# Redesigning a minibinder for a bacterial ANTAR domain-containing protein

The target is an ANTAR domain-containing protein from bacteria.

Target sequence: MTAAVDRDYAARWEVDGARGHADTMCCLIDSATEHLDGAQRTCAEAILDRARLVLADLDRLAEVLR

Starting binder: NKEDEKILYELAKEPAEGFATVLKRLHKLKEEFKDDPEVREALKTLIKTYKQLFEATIEVIKLALENPEEEEEEEEEEEEEEEEE

Co-folded model of the target and the binder:
């Protein structure tokens, strides 16, 4: 492992960790949503949809880092 | 009230600790890649949306704590009426 590649590799590793945590938050939102109904539930479902887009952003960032 | 604070703390503890750690690391990456505009811009956007995600997560947990009985009433039998809310 060379020094020039270490920065990109380390960054992708950090992004993977962030992705794991974001997935945990999505699971918490999903679980909490089951306790809601009406307008509150609709709001929570929209939040979950946006939260899942964070996972896609993390994957895209990992691609930019190669 | 104090009971709600304890429950929220228990539910939010792990996400809050993880959020602080990840946020620090994302800021460090932004510093390391400031000479790469594409990566830096992606990190800038990600940091913003990550903060919004955490704030939204806490908000949803608070909403769920306000309606603790809805889970019991949502079990089939109250299909057309609703939980006791």
């Amino acid at each position: 492992m060379t020094a020039a590649v270490d920065r990109d590799y380390a960054a992708r590793w950090e992004v993977d960790g962030a992705r794991g945590h974001a997935d945990t938050m999505c699971c918490l939102i999903d679980s909490a949503t089951e306790h809601l109904d009406g307008a509150q539930r609709t709001c929570a479902e929209a939040i979950l949809d946006r939260a899942r887009l964070v996972l896609a952003d993390l994957d895209r960032l990992a691609e930019v880092l190669r | 009230n104090k009971e709600d604070e304890k429950i929220l703390y228990e539910l939010a503890k792990e996400p809050a600790e993880g959020f602080a750690t990840v946020l620090k690391r994302l800021h460090k990456l932004k510093e390391e890649f400031k000479d790469d505009p594409e990566v830096r811009e992606a990190l800038k956007t990600l940091i913003k949306t990550y903060k919004q995600l955490f704030e939204a997560t806490i908000e949803v947990i608070k909403l769920a704590l306000e309606n603790p009985e809805e889970e019991e009433e949502e079990e089939e039998e109250e299909e057309e009426e609703e939980e006791e809310e």

Every structure and binding outcome here comes from computation rather than experiment.

## Helix 2 and the target's H21

In round 1, Y50S is a predicted loss for binding. The binder's Y50, on helix 2, hydrogen-bonds to target H21 and rests against H21 and M25. With serine, no reliable complex emerges, probably because its hydroxyl lacks the reach and packing surface that a ring provides.

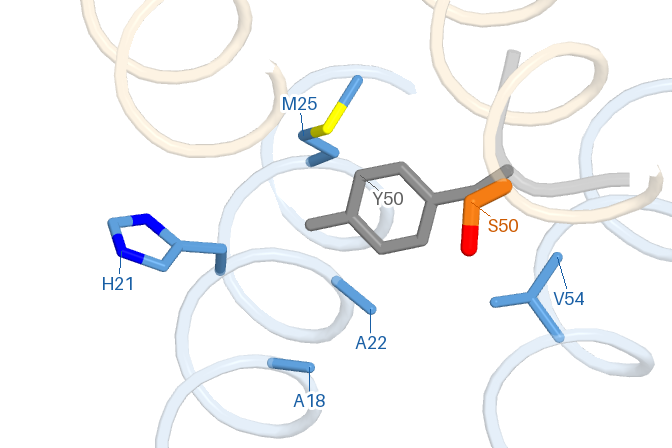
Y50S beside target H21, A22 and M25, with the old side chain gray, the new one orange and target residues blue. These views use one predicted model apiece and draw its polar contacts as dashes; the text goes by what most predictions agree on, which may be fewer bonds.

Round 2 tries Y50H+V60I, predicted to bind about as well as the running best, still the starting design. Histidine keeps tyrosine's contacts and adds target A22, suggesting that another polar ring can serve here. Farther along helix 2, isoleucine meets target I29, A44 and I47, just as valine does. Neither mutation is kept.

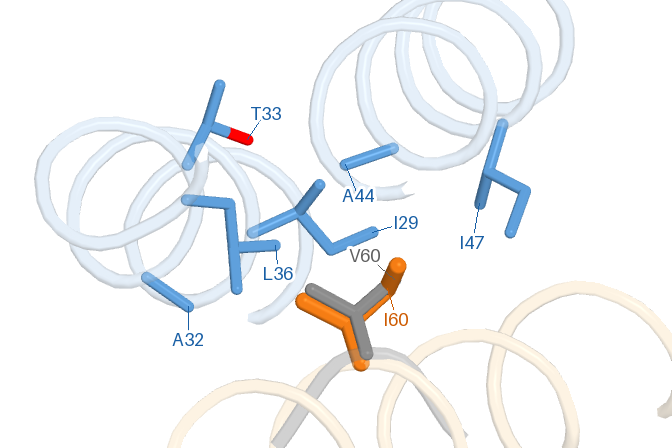
V60I among target I29, A44 and I47.

## The two helices and their connecting loop

Round 3's mutation, L29Y, leads to a predicted drop in affinity. On helix 1, the binder's L29 lies against target A11 and E14. The tyrosine variant cannot be placed with confidence, perhaps because a rigid ring is too bulky for this spot.

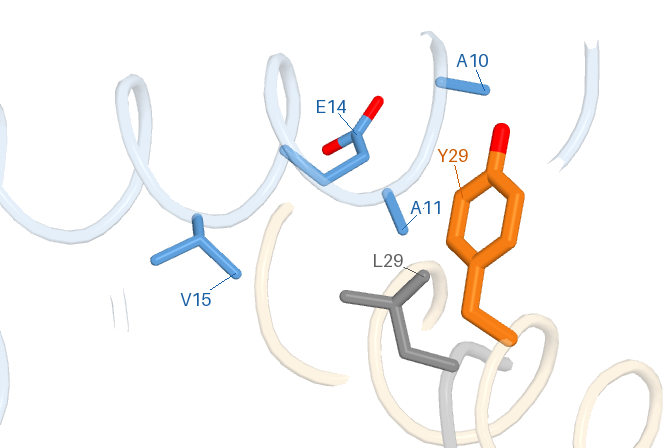
L29Y near target A10, A11 and E14.

Introduce T57N in round 4 and you get essentially no shift in predicted binding. On helix 2, asparagine preserves threonine's contact with target I29, touches target M25 and hydrogen-bonds to its backbone. Meanwhile, the backbone of binder F19 loses its hydrogen bond to target H21, which may cancel the benefit. Threonine stays.

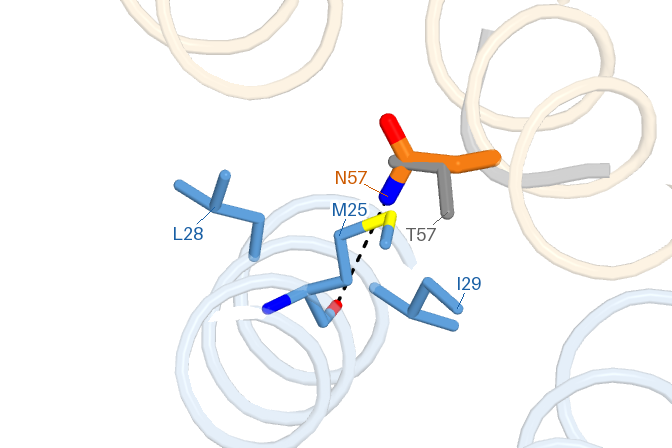
T57N beside target M25, L28 and I29.

In round 5, D35Y is expected to make the binder less potent. D35, in the loop between the binder's helices, forms a salt bridge with target R7. Tyrosine has no negative charge to offer the arginine, a plausible reason why the variant lacks a dependable binding mode.

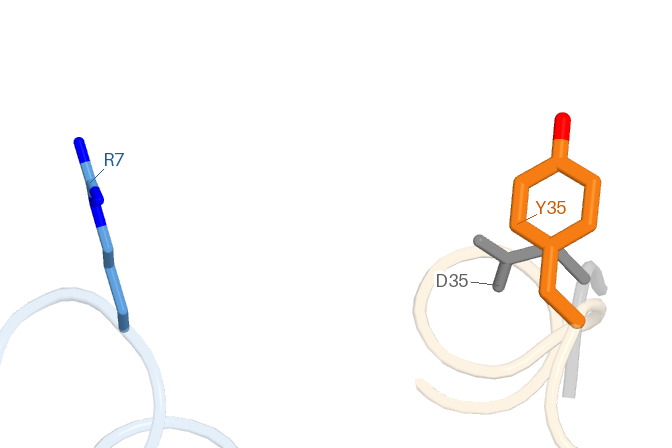
D35Y next to target R7.

Round 6's L29A+L63M is a computed loss for binding, with no convincing complex. Alanine shortens the side chain facing target A11 and E14, while methionine replaces a helix 2 leucine that leans on target L36. Either could loosen the packing, and the pair does not tell us which.

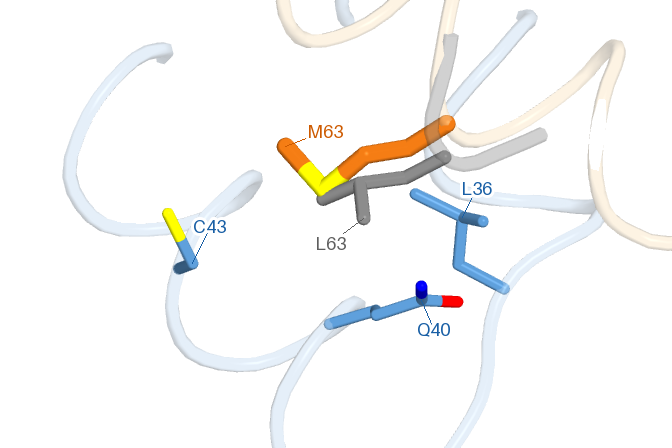
L63M near target L36, Q40 and C43.

Versus the running best, round 7's V39L+Y50A is predicted to be the weaker binder, and its placement is uncertain. Leucine enlarges a helix 2 side chain touching target L65, and alanine removes the ring facing target H21 and M25. Given Y50S, the missing ring is the natural suspect, though V39L may contribute.

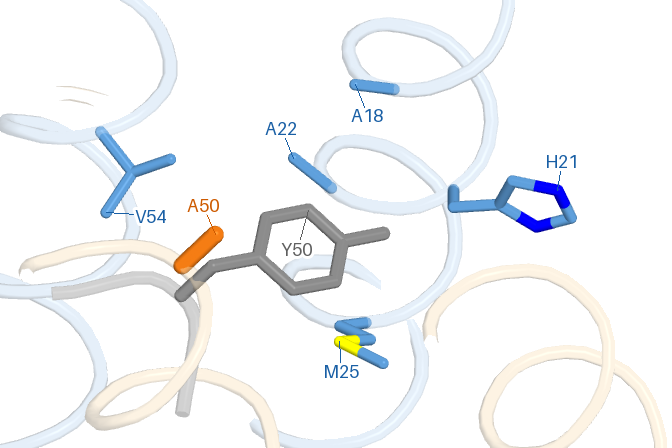
Y50A beside target H21, A22 and M25.

## The tail and the target's H35

In round 8, E70Y brings a predicted affinity gain and is carried forward. This binder position lies just beyond helix 2 and contacts target H35 both before and after. An aromatic ring may give the histidine a better packing partner than glutamate does. Binder Y50 also picks up a contact with target A18.

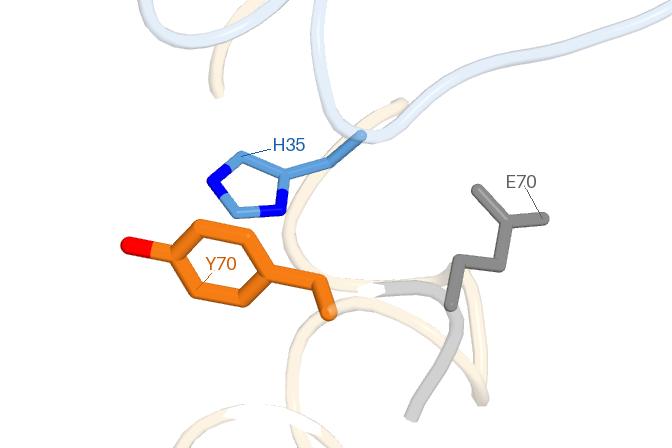
E70Y beside target H35, with the old binder overlaid on the new pose.

## Helix 1 and the adjoining loop

Introduce P15W+L29K in round 9 and you get a large improvement in modelled binding. The binder's P15 touches target L28 and hydrogen-bonds through its backbone to target H21. Tryptophan retains both interactions, spreads across target H21, T24 and M25, and adds hydrogen bonding to H21's side chain and backbone. Lysine keeps leucine's contacts with target A11 and E14 and reaches A10.

The broad indole ring looks like the main contributor, but neither mutation is tested alone. Both join the running best.

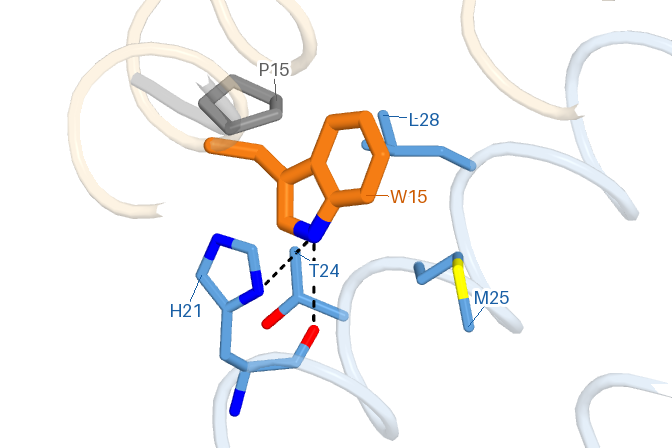
P15W among target H21, T24, M25 and L28.

Round 10's L11K+K29Q is predicted to make the binder more potent, and both mutations are kept. Binder position 11 only grazes target L28 with either side chain. Glutamine at 29 gives up target A10, stays against A11 and E14, and hydrogen-bonds to A11's backbone. That bond could explain the gain, although its effect cannot be separated from L11K's.

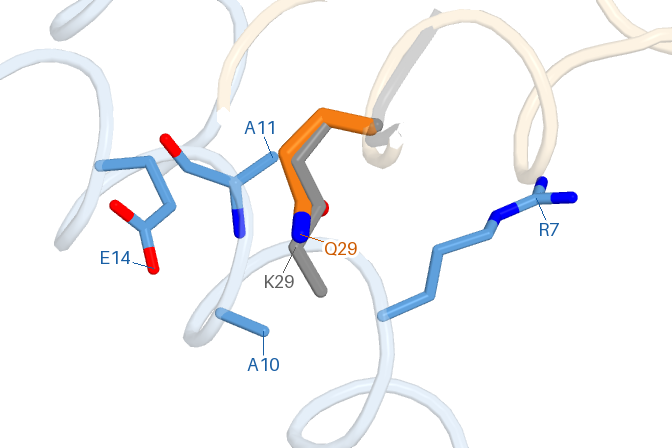
K29Q near target A10, A11 and E14.

In round 11, D36H is computed to be binding-neutral and is not adopted. The binder's D36 merely brushes target R7, and histidine makes no lasting contact. Unlike its salt-bridging neighbor D35, this loop residue seems to contribute little.

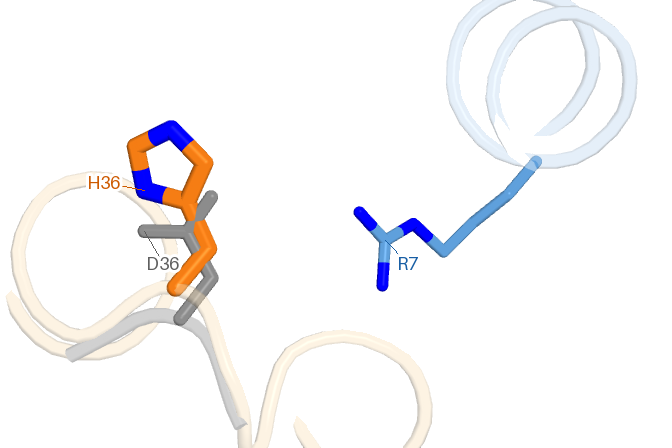
D36H near target R7.

Versus the running best, round 12's L26R is predicted to be a far weaker binder. The binder's L26 sits against the small, nonpolar target A18, and with arginine no trustworthy complex appears. A long, charged side chain probably finds neither room nor a suitable partner there.

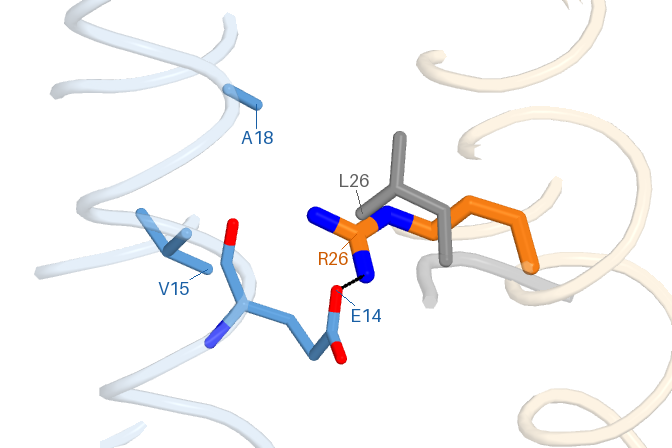
L26R beside target E14, V15 and A18.

## Along both helices

Round 13's V60I+P68Q leads to a large predicted affinity loss. Binder V60 touches target A44, whereas isoleucine meets target Q40, C43 and I47. The whole binder shifts, and its W15 loses the backbone hydrogen bond to target H21.

Binder position 68 has no stable target contact either way, but proline may help shape the loop after helix 2. Since V60I is tolerated in round 2, on a different background, the blame remains unsettled.

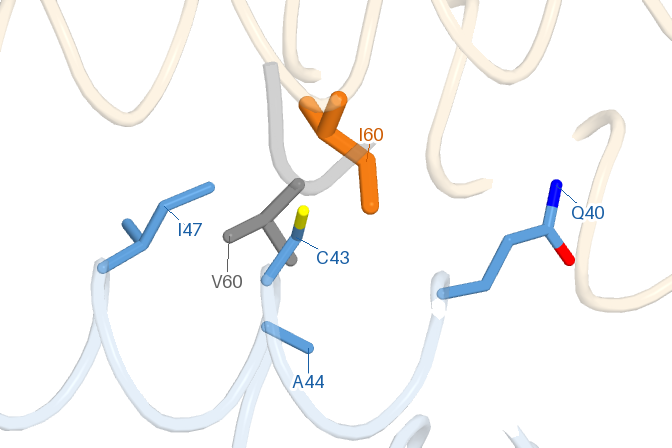
V60I among target Q40, C43, A44 and I47, with the old binder overlaid on the new pose.

Introduce K11L+L26F in round 14 and you get a steep decline in predicted binding. The binder moves, bringing its L11 against target M25, L28 and I29, while its F26 only skims target A18 and L58. Binder L8 and A12 lose their packing, and W15 loses its backbone bond to target H21. Earlier running bests carry leucine at 11, so the bulky phenylalanine is the likelier cause.

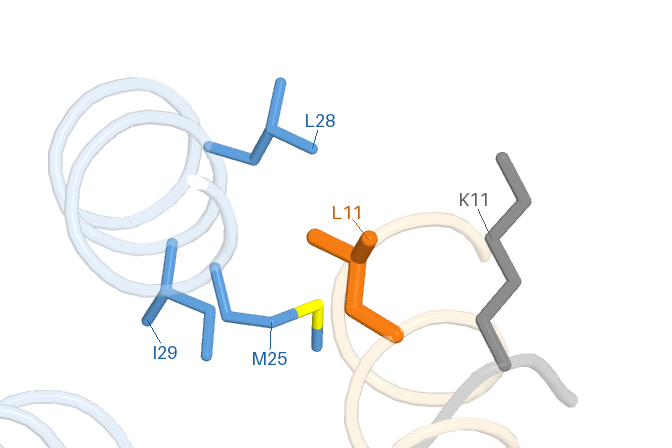
K11L beside target M25, L28 and I29, with the old binder overlaid on the new pose.

In round 15, K11H is expected to leave the binder about equally potent. Histidine, like lysine, makes only glancing contact with target L28, consistent with a tolerant position at the interface's edge. Lysine stays.

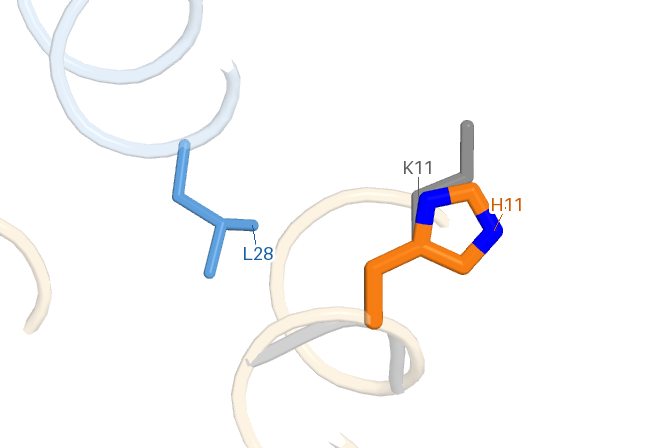
K11H near target L28.

## Helix 2 opposite the target's M25 and A32

Round 16's F54W+A64L is a large predicted loss for binding. Binder F54 lightly touches target M25, while binder A64 nestles against target A32, H35 and L36. Both mutations add bulk and no reliable pose results, so crowding at either site is plausible.

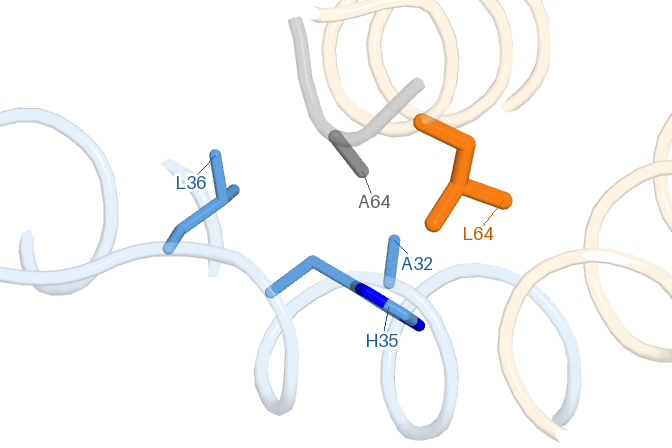
A64L beside target A32, H35 and L36, with the variant overlaid on the earlier design's pose.

Versus the running best, round 17's F54M is modelled as the weaker binder. Methionine packs against target H21, where phenylalanine has only a faint contact with target M25. The contacts do not explain the loss, though the ring may support the binder's own fold.

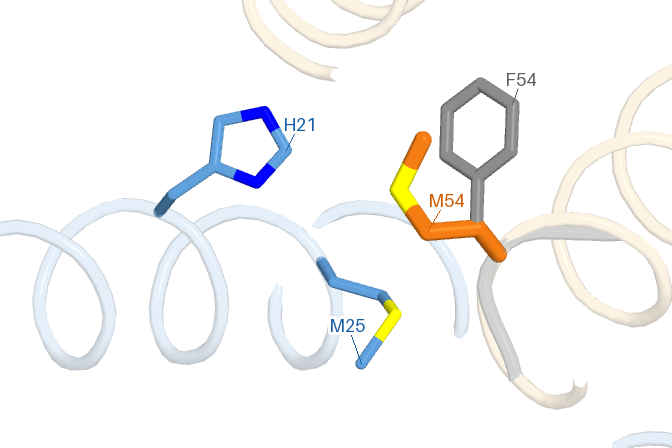
F54M near target H21 and M25.

In round 18, A64V brings a predicted drop in affinity. Valine touches the same target residues as alanine, A32, H35 and L36, but binder N67 loses its hydrogen bond to the backbone of H35. Even a little extra bulk may hold the end of helix 2 away from the target.

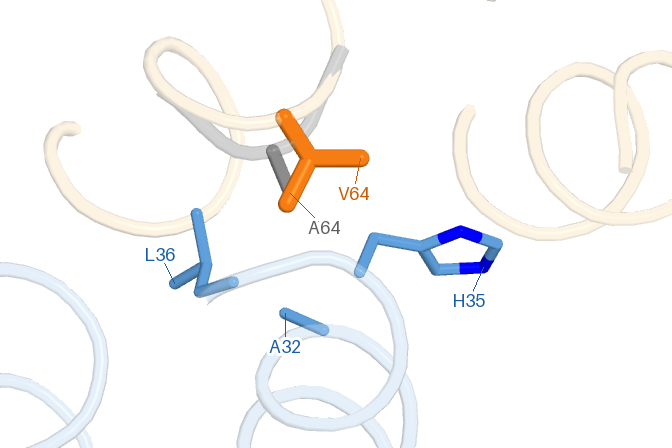
A64V beside target A32, H35 and L36.

## What this target wants

The best design overall comes from round 10. It carries L11K+P15W+L29Q+E70Y and is predicted to bind far better than the start, with a confidently modelled interface.

Final binder: NKEDEKILYEKAKEWAEGFATVLKRLHKQKEEFKDDPEVREALKTLIKTYKQLFEATIEVIKLALENPEYEEEEEEEEEEEEEEE

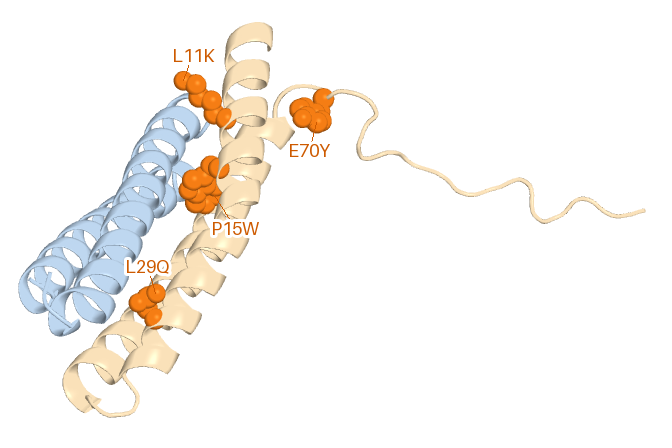
The final complex, with the target pale blue, the binder pale orange and side chains that differ from the start as orange spheres.

The predictions favor a binder that covers target H21 and M25 with rings able to both pack and hydrogen-bond. That means tryptophan at binder position 15 and tyrosine at 50, where histidine also appears acceptable. Hydrophobic binder residues V39, L43, L46 and L53 extend the interface along helix 2.

At one end, the models favor the binder's acidic D35 opposite target R7, and a flexible, polar glutamine at binder position 29 beside target A11 and E14. At the other, they prefer tyrosine at binder position 70 against target H35. The support for W15 and Q29 comes only from paired mutations, while binder positions 11 and 36 appear more forgiving.

The predictions also favor keeping the binder's L26, F54 and small A64, and leaving the V60 and P68 pair intact. On the binder, they argue against small side chains at 50, removing the charge at 35, tyrosine at 29, a charged or bulky residue at 26, and extra bulk at 64.